The target was dTTP/UTP pyrophosphatase from Lentisphaerota.

Target sequence: MKKLPAVLASASPRRQDLLRRAGIPFQVFVPNVNETVRPGAFYRETALENALLKAEGAALVFPDAVVIGADTVIELDGEILGKPRDEQDAFHMLRRLSGRTHEVVTGVAVLVKNGNIRIRFADGTKVTFKTLTDEVIRAYLKQVNVLDKAGAYGIQECGDRLLDHLEGSVNNVIGLPVERLSETLRLNALA

Starting minibinder sequence: SKREILKEIMAIQEAVIIFLRKLDEEKDESEEYKEIKKKAKKLYDILDEQYNEILEELLEEESN

Predicted starting complex, target first:
Amino acid sequence: MKKLPAVLASASPRRQDLLRRAGIPFQVFVPNVNETVRPGAFYRETALENALLKAEGAALVFPDAVVIGADTVIELDGEILGKPRDEQDAFHMLRRLSGRTHEVVTGVAVLVKNGNIRIRFADGTKVTFKTLTDEVIRAYLKQVNVLDKAGAYGIQECGDRLLDHLEGSVNNVIGLPVERLSETLRLNALA
Amino acid sequence: SKREILKEIMAIQEAVIIFLRKLDEEKDESEEYKEIKKKAKKLYDILDEQYNEILEELLEEESN
């Protein structure tokens, strides 16, 4: 019997589902932390720091557990794209992404506070959009609520309308790169 | 082993992140500092590509 139960420091239903499908038993504890974007920081650092902040918050409550934190950012031209302010902002974000390749990066932190384990990595997936007409963008925005989605889109709702192709993990874009996470756990004798 | 290489890549990538943060804390905007940061970010990305190639190979081997 394993002595270090896993704790996922995320309220995201998608991350919970991905971790469950990866066969990793876990419970959820969502710490009260404030995510940040430091101006000028490398976008992978932002994802890593926010993932660590979440994991550290949960590790205070569960110091003997394997704690997993995660944070996902979208990068275009070195800039992190946040959530759209309104539908007009969402339209402009999608227009910026049209016909281009952006990167979705998920930072993951794995902690065992009392075991002095503190590991993190950032996994990236390159996402290339089709050239989008204004009509396609407007149709998408009518069908999908994007105001809580970085970059004004969700990969699971894109279908063939927005997406041309991906290079990397789809699970990373959904919210948790369980392939790399599972190997990281194995490399450190935590799974 | 491939797993040992993956662990070393992660360690180097972590060191690169720490290095970049320390450079940012110096608040030096000279062209020299900008070039060093650019090279460090490139190194991170090269290592990430290598990690993913090795991981894919390892997962294929274990699926057989």

All structures and outcomes described here were predicted computationally, and binding was never measured.

The substitution Q13E, in helix 1 of the binder, was predicted to be helpful relative to the starting design. Gln13 had formed a hydrogen bond with target Arg180, and Glu13 made a salt bridge with the same residue. Glutamate is nearly identical to glutamine in size, so the gain probably came from placing a negative charge against the arginine. An unfavorable approach between binder Glu62 and target Glu183 also disappeared. This variant became the current lead.

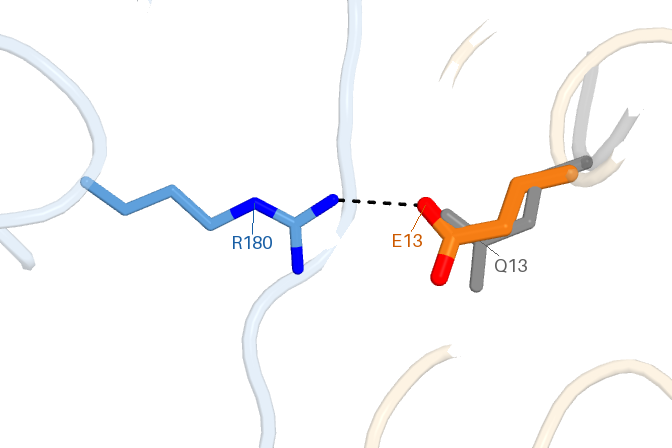
Q13E is shown beside target Arg180, with the old side chain in gray, the new one in orange and the target residue in blue. These views use one predicted model apiece and draw its polar contacts as dashes; the text counts only contacts that most of the models share.

In helix 2, K41E was predicted to be advantageous. Both lysine and glutamate rested against target Phe42, so the direct contact did not explain the improvement. Nearby, binder Lys37 gained a hydrogen bond to the backbone of target Gly40, and binder Tyr44 came into contact with target Ala122. The charge reversal may therefore have helped this part of the helix settle against the target. It was carried forward together with Q13E.

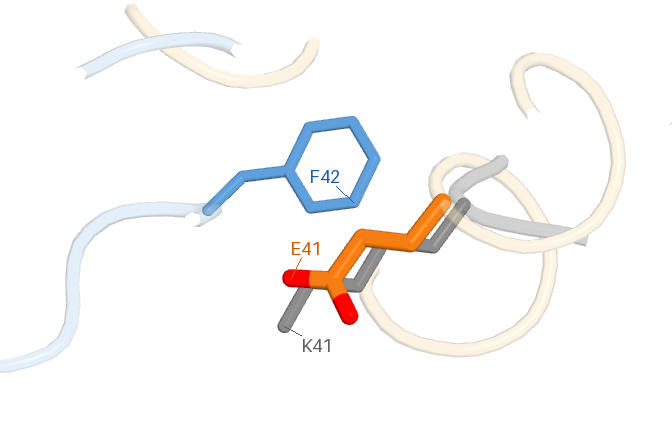
The binder substitution K41E is shown with target Phe42.

The helix 2 substitution L55Q was predicted to be harmful. Leu55 had lain against target Glu179, Arg180 and Glu183, whereas Gln55 only grazed them. Although these target residues end in charged groups, their hydrocarbon stems offer a surface for nonpolar packing, which leucine presumably covered better than the polar glutamine. The current lead kept Leu55.

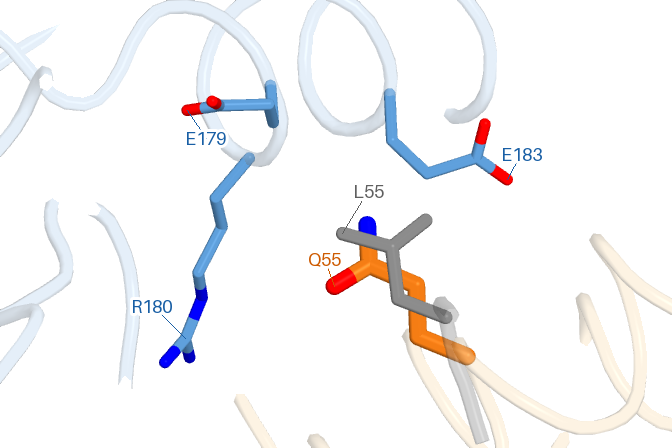
L55Q is shown alongside target Glu179, Arg180 and Glu183.

A damaging effect was predicted for R3V, near the start of helix 1. Arg3 had formed a salt bridge with target Glu183 and contacted target Leu187, while lying close to the positive charge of target Arg186. Valine kept only the Leu187 contact. Binder Glu62 gained a salt bridge with Arg186 but also came near the similarly charged Glu183. Losing the Arg3 ion pair apparently cost more than these changes returned, and the substitution was dropped.

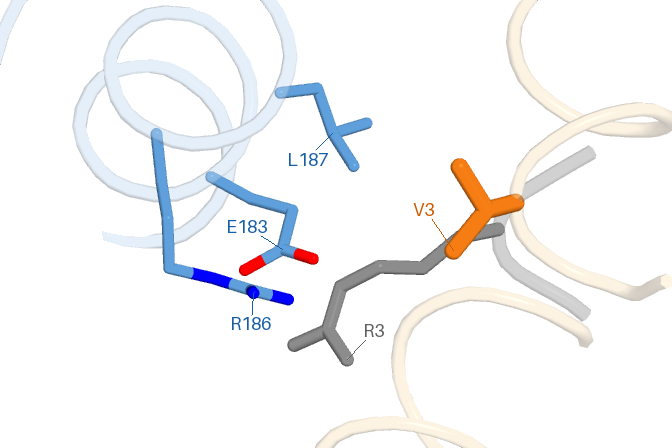
R3V is drawn with target Glu183, Arg186 and Leu187.

Y44Q, in helix 2, was predicted to be strongly harmful. In the current lead, Tyr44 sat against target Phe42, Arg44 and Ala122 and formed a hydrogen bond with the Ala122 backbone. Glutamine still contacted Phe42 and Arg44 but lost both interactions with Ala122. The ability to form hydrogen bonds seemed insufficient without the reach and broad face of the aromatic ring, and Tyr44 was retained.

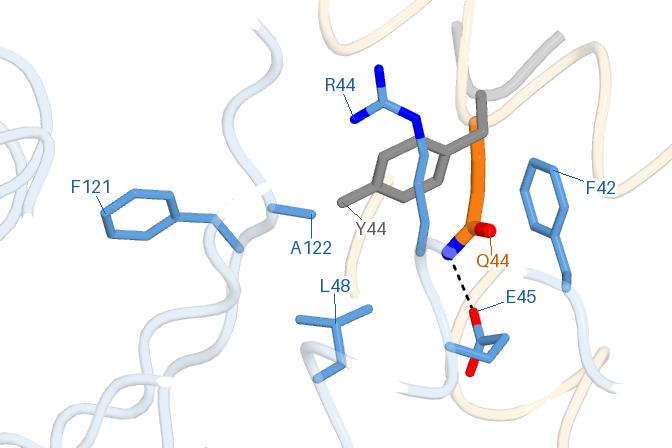
Y44Q is shown among target Phe42, Arg44, Glu45, Leu48, Phe121 and Ala122.

At the same binder position, Y44K was predicted to be severely damaging. The variant could not be placed reliably on the target, so no new contacts could be assigned. Lysine lacks the ring and hydroxyl of tyrosine, and in the earlier pose it would bring a positive charge near target Arg44, although this explanation remained an inference from chemistry alone. The current lead was unchanged.

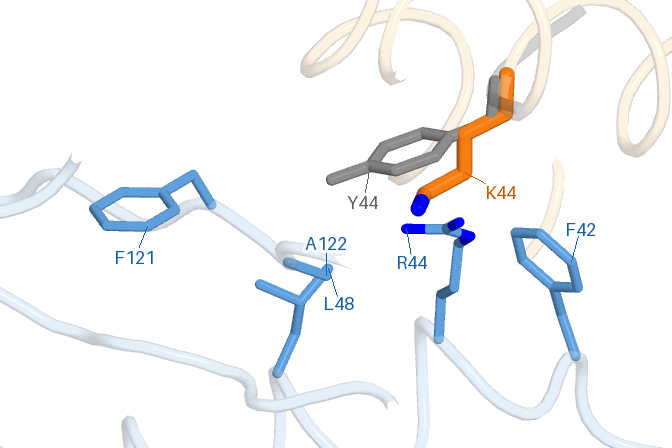
The Y44K variant is laid onto the earlier design's pose, with target Phe42, Arg44, Leu48, Phe121 and Ala122 drawn.

Together, I18D in helix 1 and Y51F in helix 2 were predicted to be tolerated, leaving the design about level with the current lead. Ile18 had no consistent target contact, and Asp18 merely brushed target Arg120. Phe51 lay against target Arg180 as Tyr51 had, suggesting that the ring mattered more there than the hydroxyl. Elsewhere, binder Met10 gained contact with target Thr184, and binder Ile17 lost contact with target Phe42. Neither substitution was carried forward.

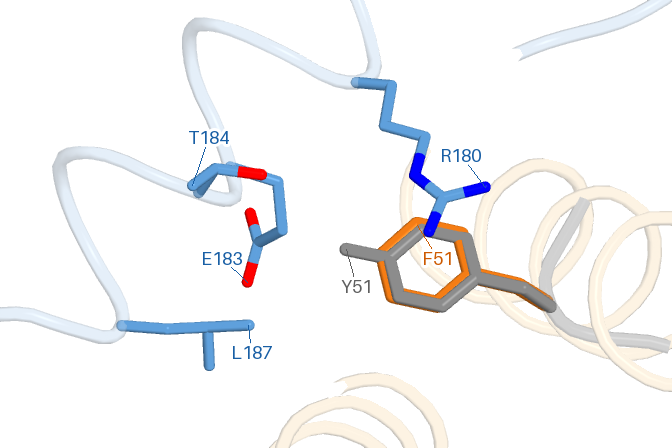
Y51F is shown with target Arg180, Glu183, Thr184 and Leu187.

For E14Q in helix 1, the predicted effect was very harmful. Glu14 had formed a salt bridge with target Arg120, whereas Gln14 made only marginal contact with it. Because the substitution preserved size and shape while removing the charge, the lost electrostatic attraction was the likely cause. Glu14 stayed in the current lead.

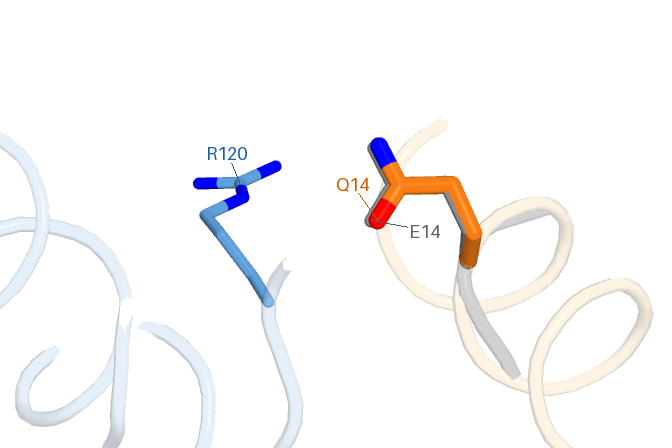
The binder substitution E14Q is drawn beside target Arg120.

The helix 2 variant Y44T was predicted to be highly damaging. Threonine scarcely reached target Phe42 and Arg44, and it lost the packing and backbone hydrogen bond that tyrosine had made at target Ala122. Binder Ile17 also lost its contact with Phe42, while binder Met10 gained one with target Thr184. A hydroxyl on a short, branched side chain apparently could not stand in for one at the tip of a ring, and the variant was set aside.

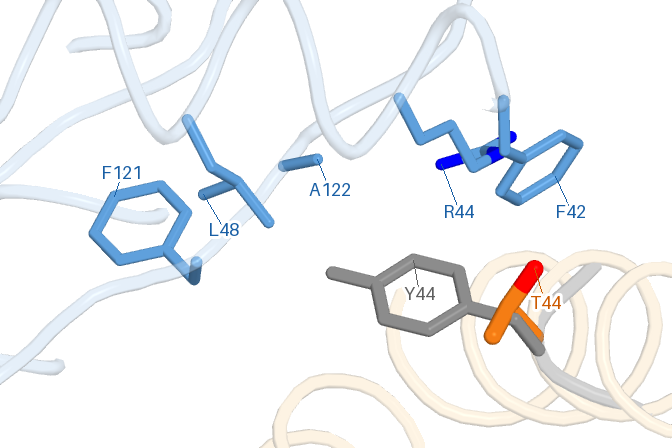
Y44T is shown among target Phe42, Arg44, Leu48, Phe121 and Ala122.

Combining D45L and D48E in helix 2 was predicted to be advantageous. Asp45 had formed a salt bridge with target Arg44 but lay near the negative charge of target Glu103; Leu45 instead made nonpolar contact with target Phe42 and Arg44. Like Asp48, Glu48 formed a salt bridge with Arg44 and a hydrogen bond to the backbone of target Gly124, and it remained near the acidic target residues Glu103 and Asp123. It gave up a salt bridge with target Arg180, and its packing shifted from Arg44 to Asp123.

Better coverage of Phe42 and less crowding of negative charge may have outweighed the lost ion pairs, but neither substitution was tested alone. Both entered the current lead.

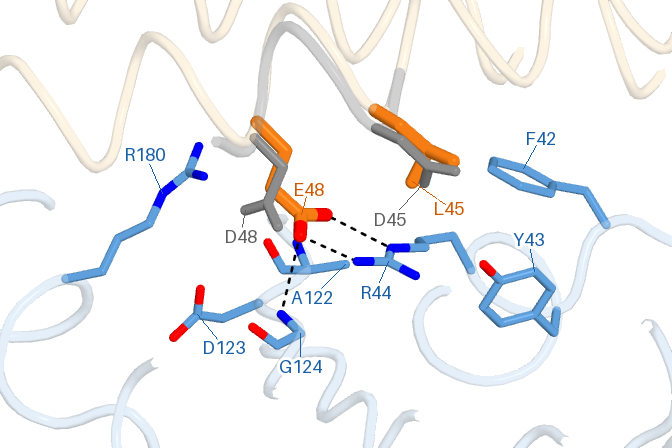
D45L and D48E are shown with target Phe42, Tyr43, Arg44, Ala122, Asp123, Gly124 and Arg180.

A strongly harmful effect was predicted for L55F in helix 2. Phe55 kept the contacts that leucine had made with target Arg180 and Glu183 and added target Glu179. Farther along the helix, however, binder Tyr44 lost its packing and backbone hydrogen bond at target Ala122, although the charge conflict between binder Glu48 and target Asp123 eased. The bulkier ring may have shifted the helix, gaining local contact at the expense of a more valuable one. Leu55 was retained.

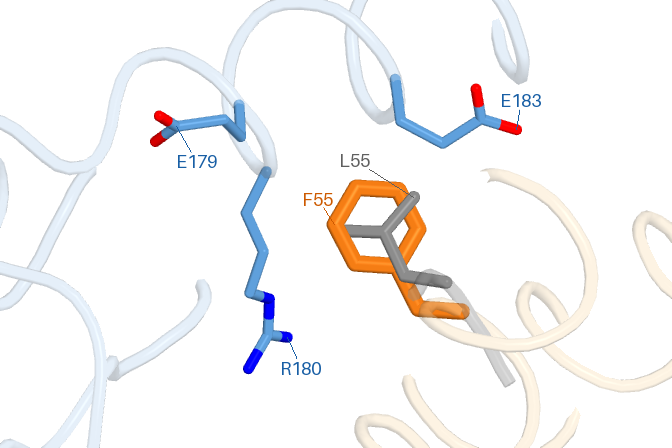
L55F is drawn beside target Glu179, Arg180 and Glu183.

Pairing E14N in helix 1 with L55F in helix 2 was predicted to be damaging. Asn14 replaced the salt bridge to target Arg120 with hydrogen bonds to its side chain and backbone. Phe55 again added contact with target Glu179, and binder Tyr44 again lost its hold on target Ala122. Binder Glu48 gained a salt bridge with target Arg180 and moved clear of target Glu103, while binder Glu62 approached the like charge of target Glu183. The penalty was smaller than for L55F alone, so Asn14 may have partly compensated in this setting. Neither substitution was kept.

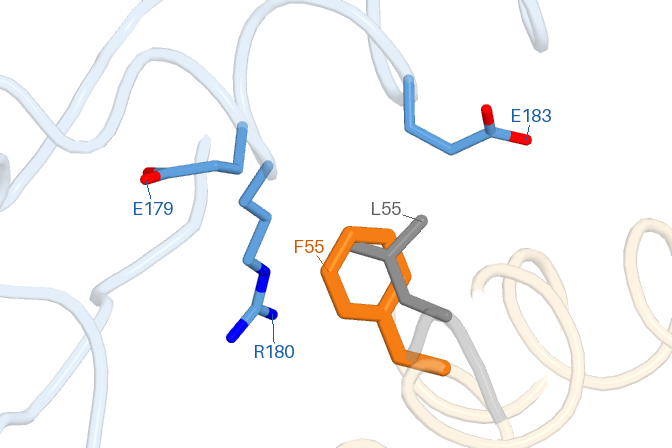
L55F, in the variant also carrying E14N, is shown with target Glu179, Arg180 and Glu183.

E13M and L20G, both in helix 1, were jointly predicted to be severely harmful. Neither new residue maintained a target contact, so the Glu13 salt bridge to target Arg180 and the Leu20 packing against target Phe42 vanished. Also lost were the binder's Arg3 salt bridge, Met10 packing and Tyr44 hydrogen bond, made with target Glu183, Phe121 and Ala122, respectively. New contacts from binder Glu48, Asn52 and Leu59 did not make up the difference. Glycine may also have destabilized the helix, but the effects of the two substitutions could not be separated. The variant was discarded.

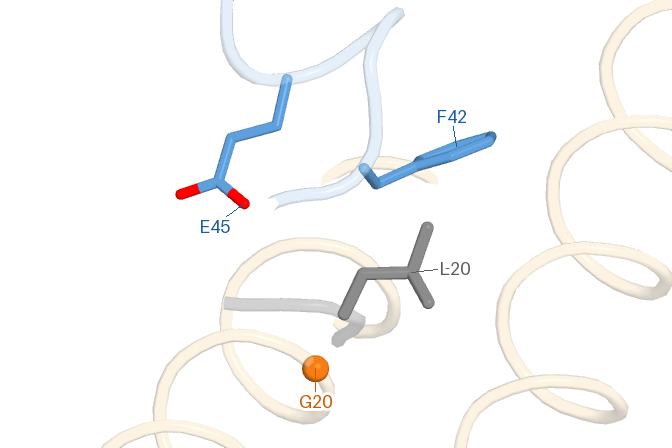
L20G is shown with target Phe42 and Glu45.

In the middle of helix 1, I17F was predicted to be harmful. Ile17 had fitted against target Phe42, Glu45 and Leu48, and Phe17 retained only Glu45 and Leu48. Since both side chains are hydrophobic, shape was the more plausible explanation, with the compact isoleucine suiting this site better than a large, flat ring. The current lead kept Ile17.

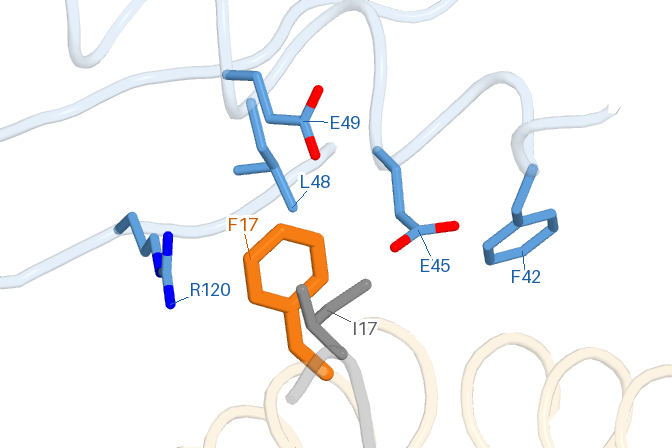
I17F is drawn among target Phe42, Glu45, Leu48, Glu49 and Arg120.

The variant carrying Y51Q and L58F in helix 2 was predicted to be highly damaging. Gln51 formed a hydrogen bond with target Arg180 in place of the tyrosine's packing, and Phe58 settled against target Glu183, which Leu58 had only skimmed. Meanwhile, the salt bridges from binder Glu13 to Arg180 and from binder Arg3 to Glu183 were lost, as was an unfavorable approach between binder Arg21 and target Arg38. The new contacts may have disrupted the existing ion pairs, though neither substitution could be singled out. Both were dropped.

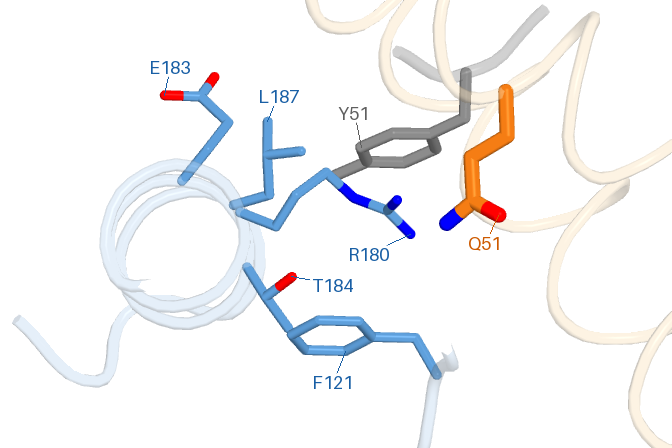
Y51Q is shown with target Phe121, Arg180, Glu183, Thr184 and Leu187.

R3Y, in helix 1, was predicted to be very harmful. Tyrosine preserved the contact with target Leu187 but lost the arginine's salt bridge to target Glu183 and its packing against target Arg186. Binder Glu62 also came close to the negative charge of Glu183. As with valine, relieving the repulsion from Arg186 did not appear to offset the missing ion pair, and Arg3 was retained.

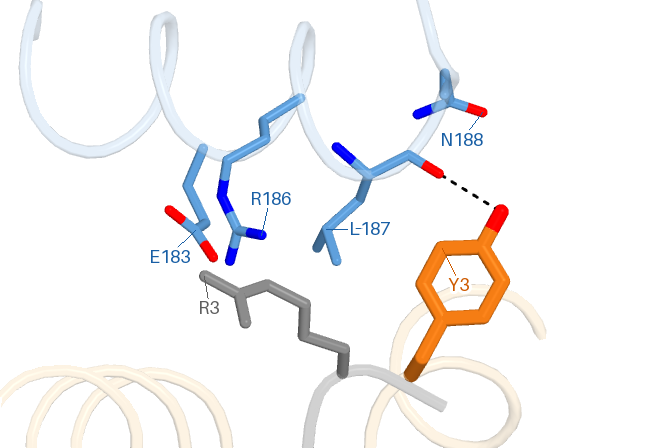
R3Y is drawn with target Glu183, Arg186, Leu187 and Asn188.

The best design overall carried Q13E, K41E, D45L and D48E. It was predicted to be far better than the starting design, and its interface was modelled with confidence.

Final minibinder sequence: SKREILKEIMAIEEAVIIFLRKLDEEKDESEEYKEIKKKAEKLYLILEEQYNEILEELLEEESN

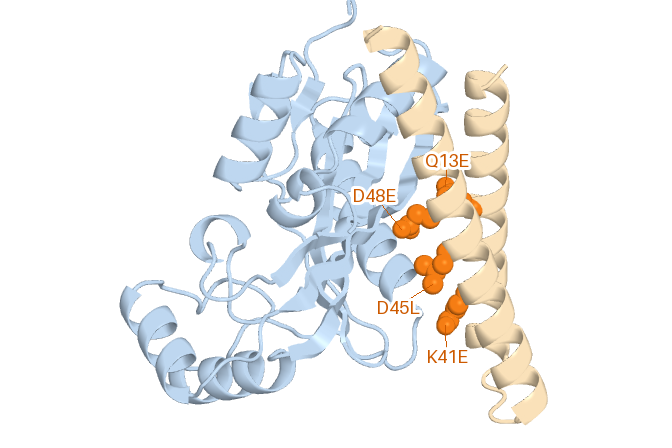
The final complex is shown with the target in pale blue, the binder in pale orange and the side chains that differ from the start as orange spheres.

Taken together, the predictions favored a binder that combined close packing around target Phe42 with complementary charges along helix 1. They preferred glutamate to glutamine at binder positions 13 and 14, facing target Arg180 and Arg120, and arginine at position 3, facing target Glu183. Near Phe42, they favored isoleucine at binder position 17 and, especially, tyrosine at 44, whose ring provided packing while its hydroxyl could reach the backbone of target Ala122. Binder Glu41 was also preferred, as were Leu45 and Glu48 as a pair beside target Arg44. Against the stems of target Arg180 and Glu183, leucine suited binder position 55 best. Support for binder Leu20 and an aromatic ring at position 51 was less direct, coming only from paired substitutions.

The predictions disfavored polar, nonaromatic replacements for binder Tyr44, uncharged replacements for Arg3, glutamine at positions 14 or 55, and phenylalanine at 17 or 55. They also weighed against gaining a local contact at the cost of the Tyr44 hydrogen bond or the salt bridges of helix 1.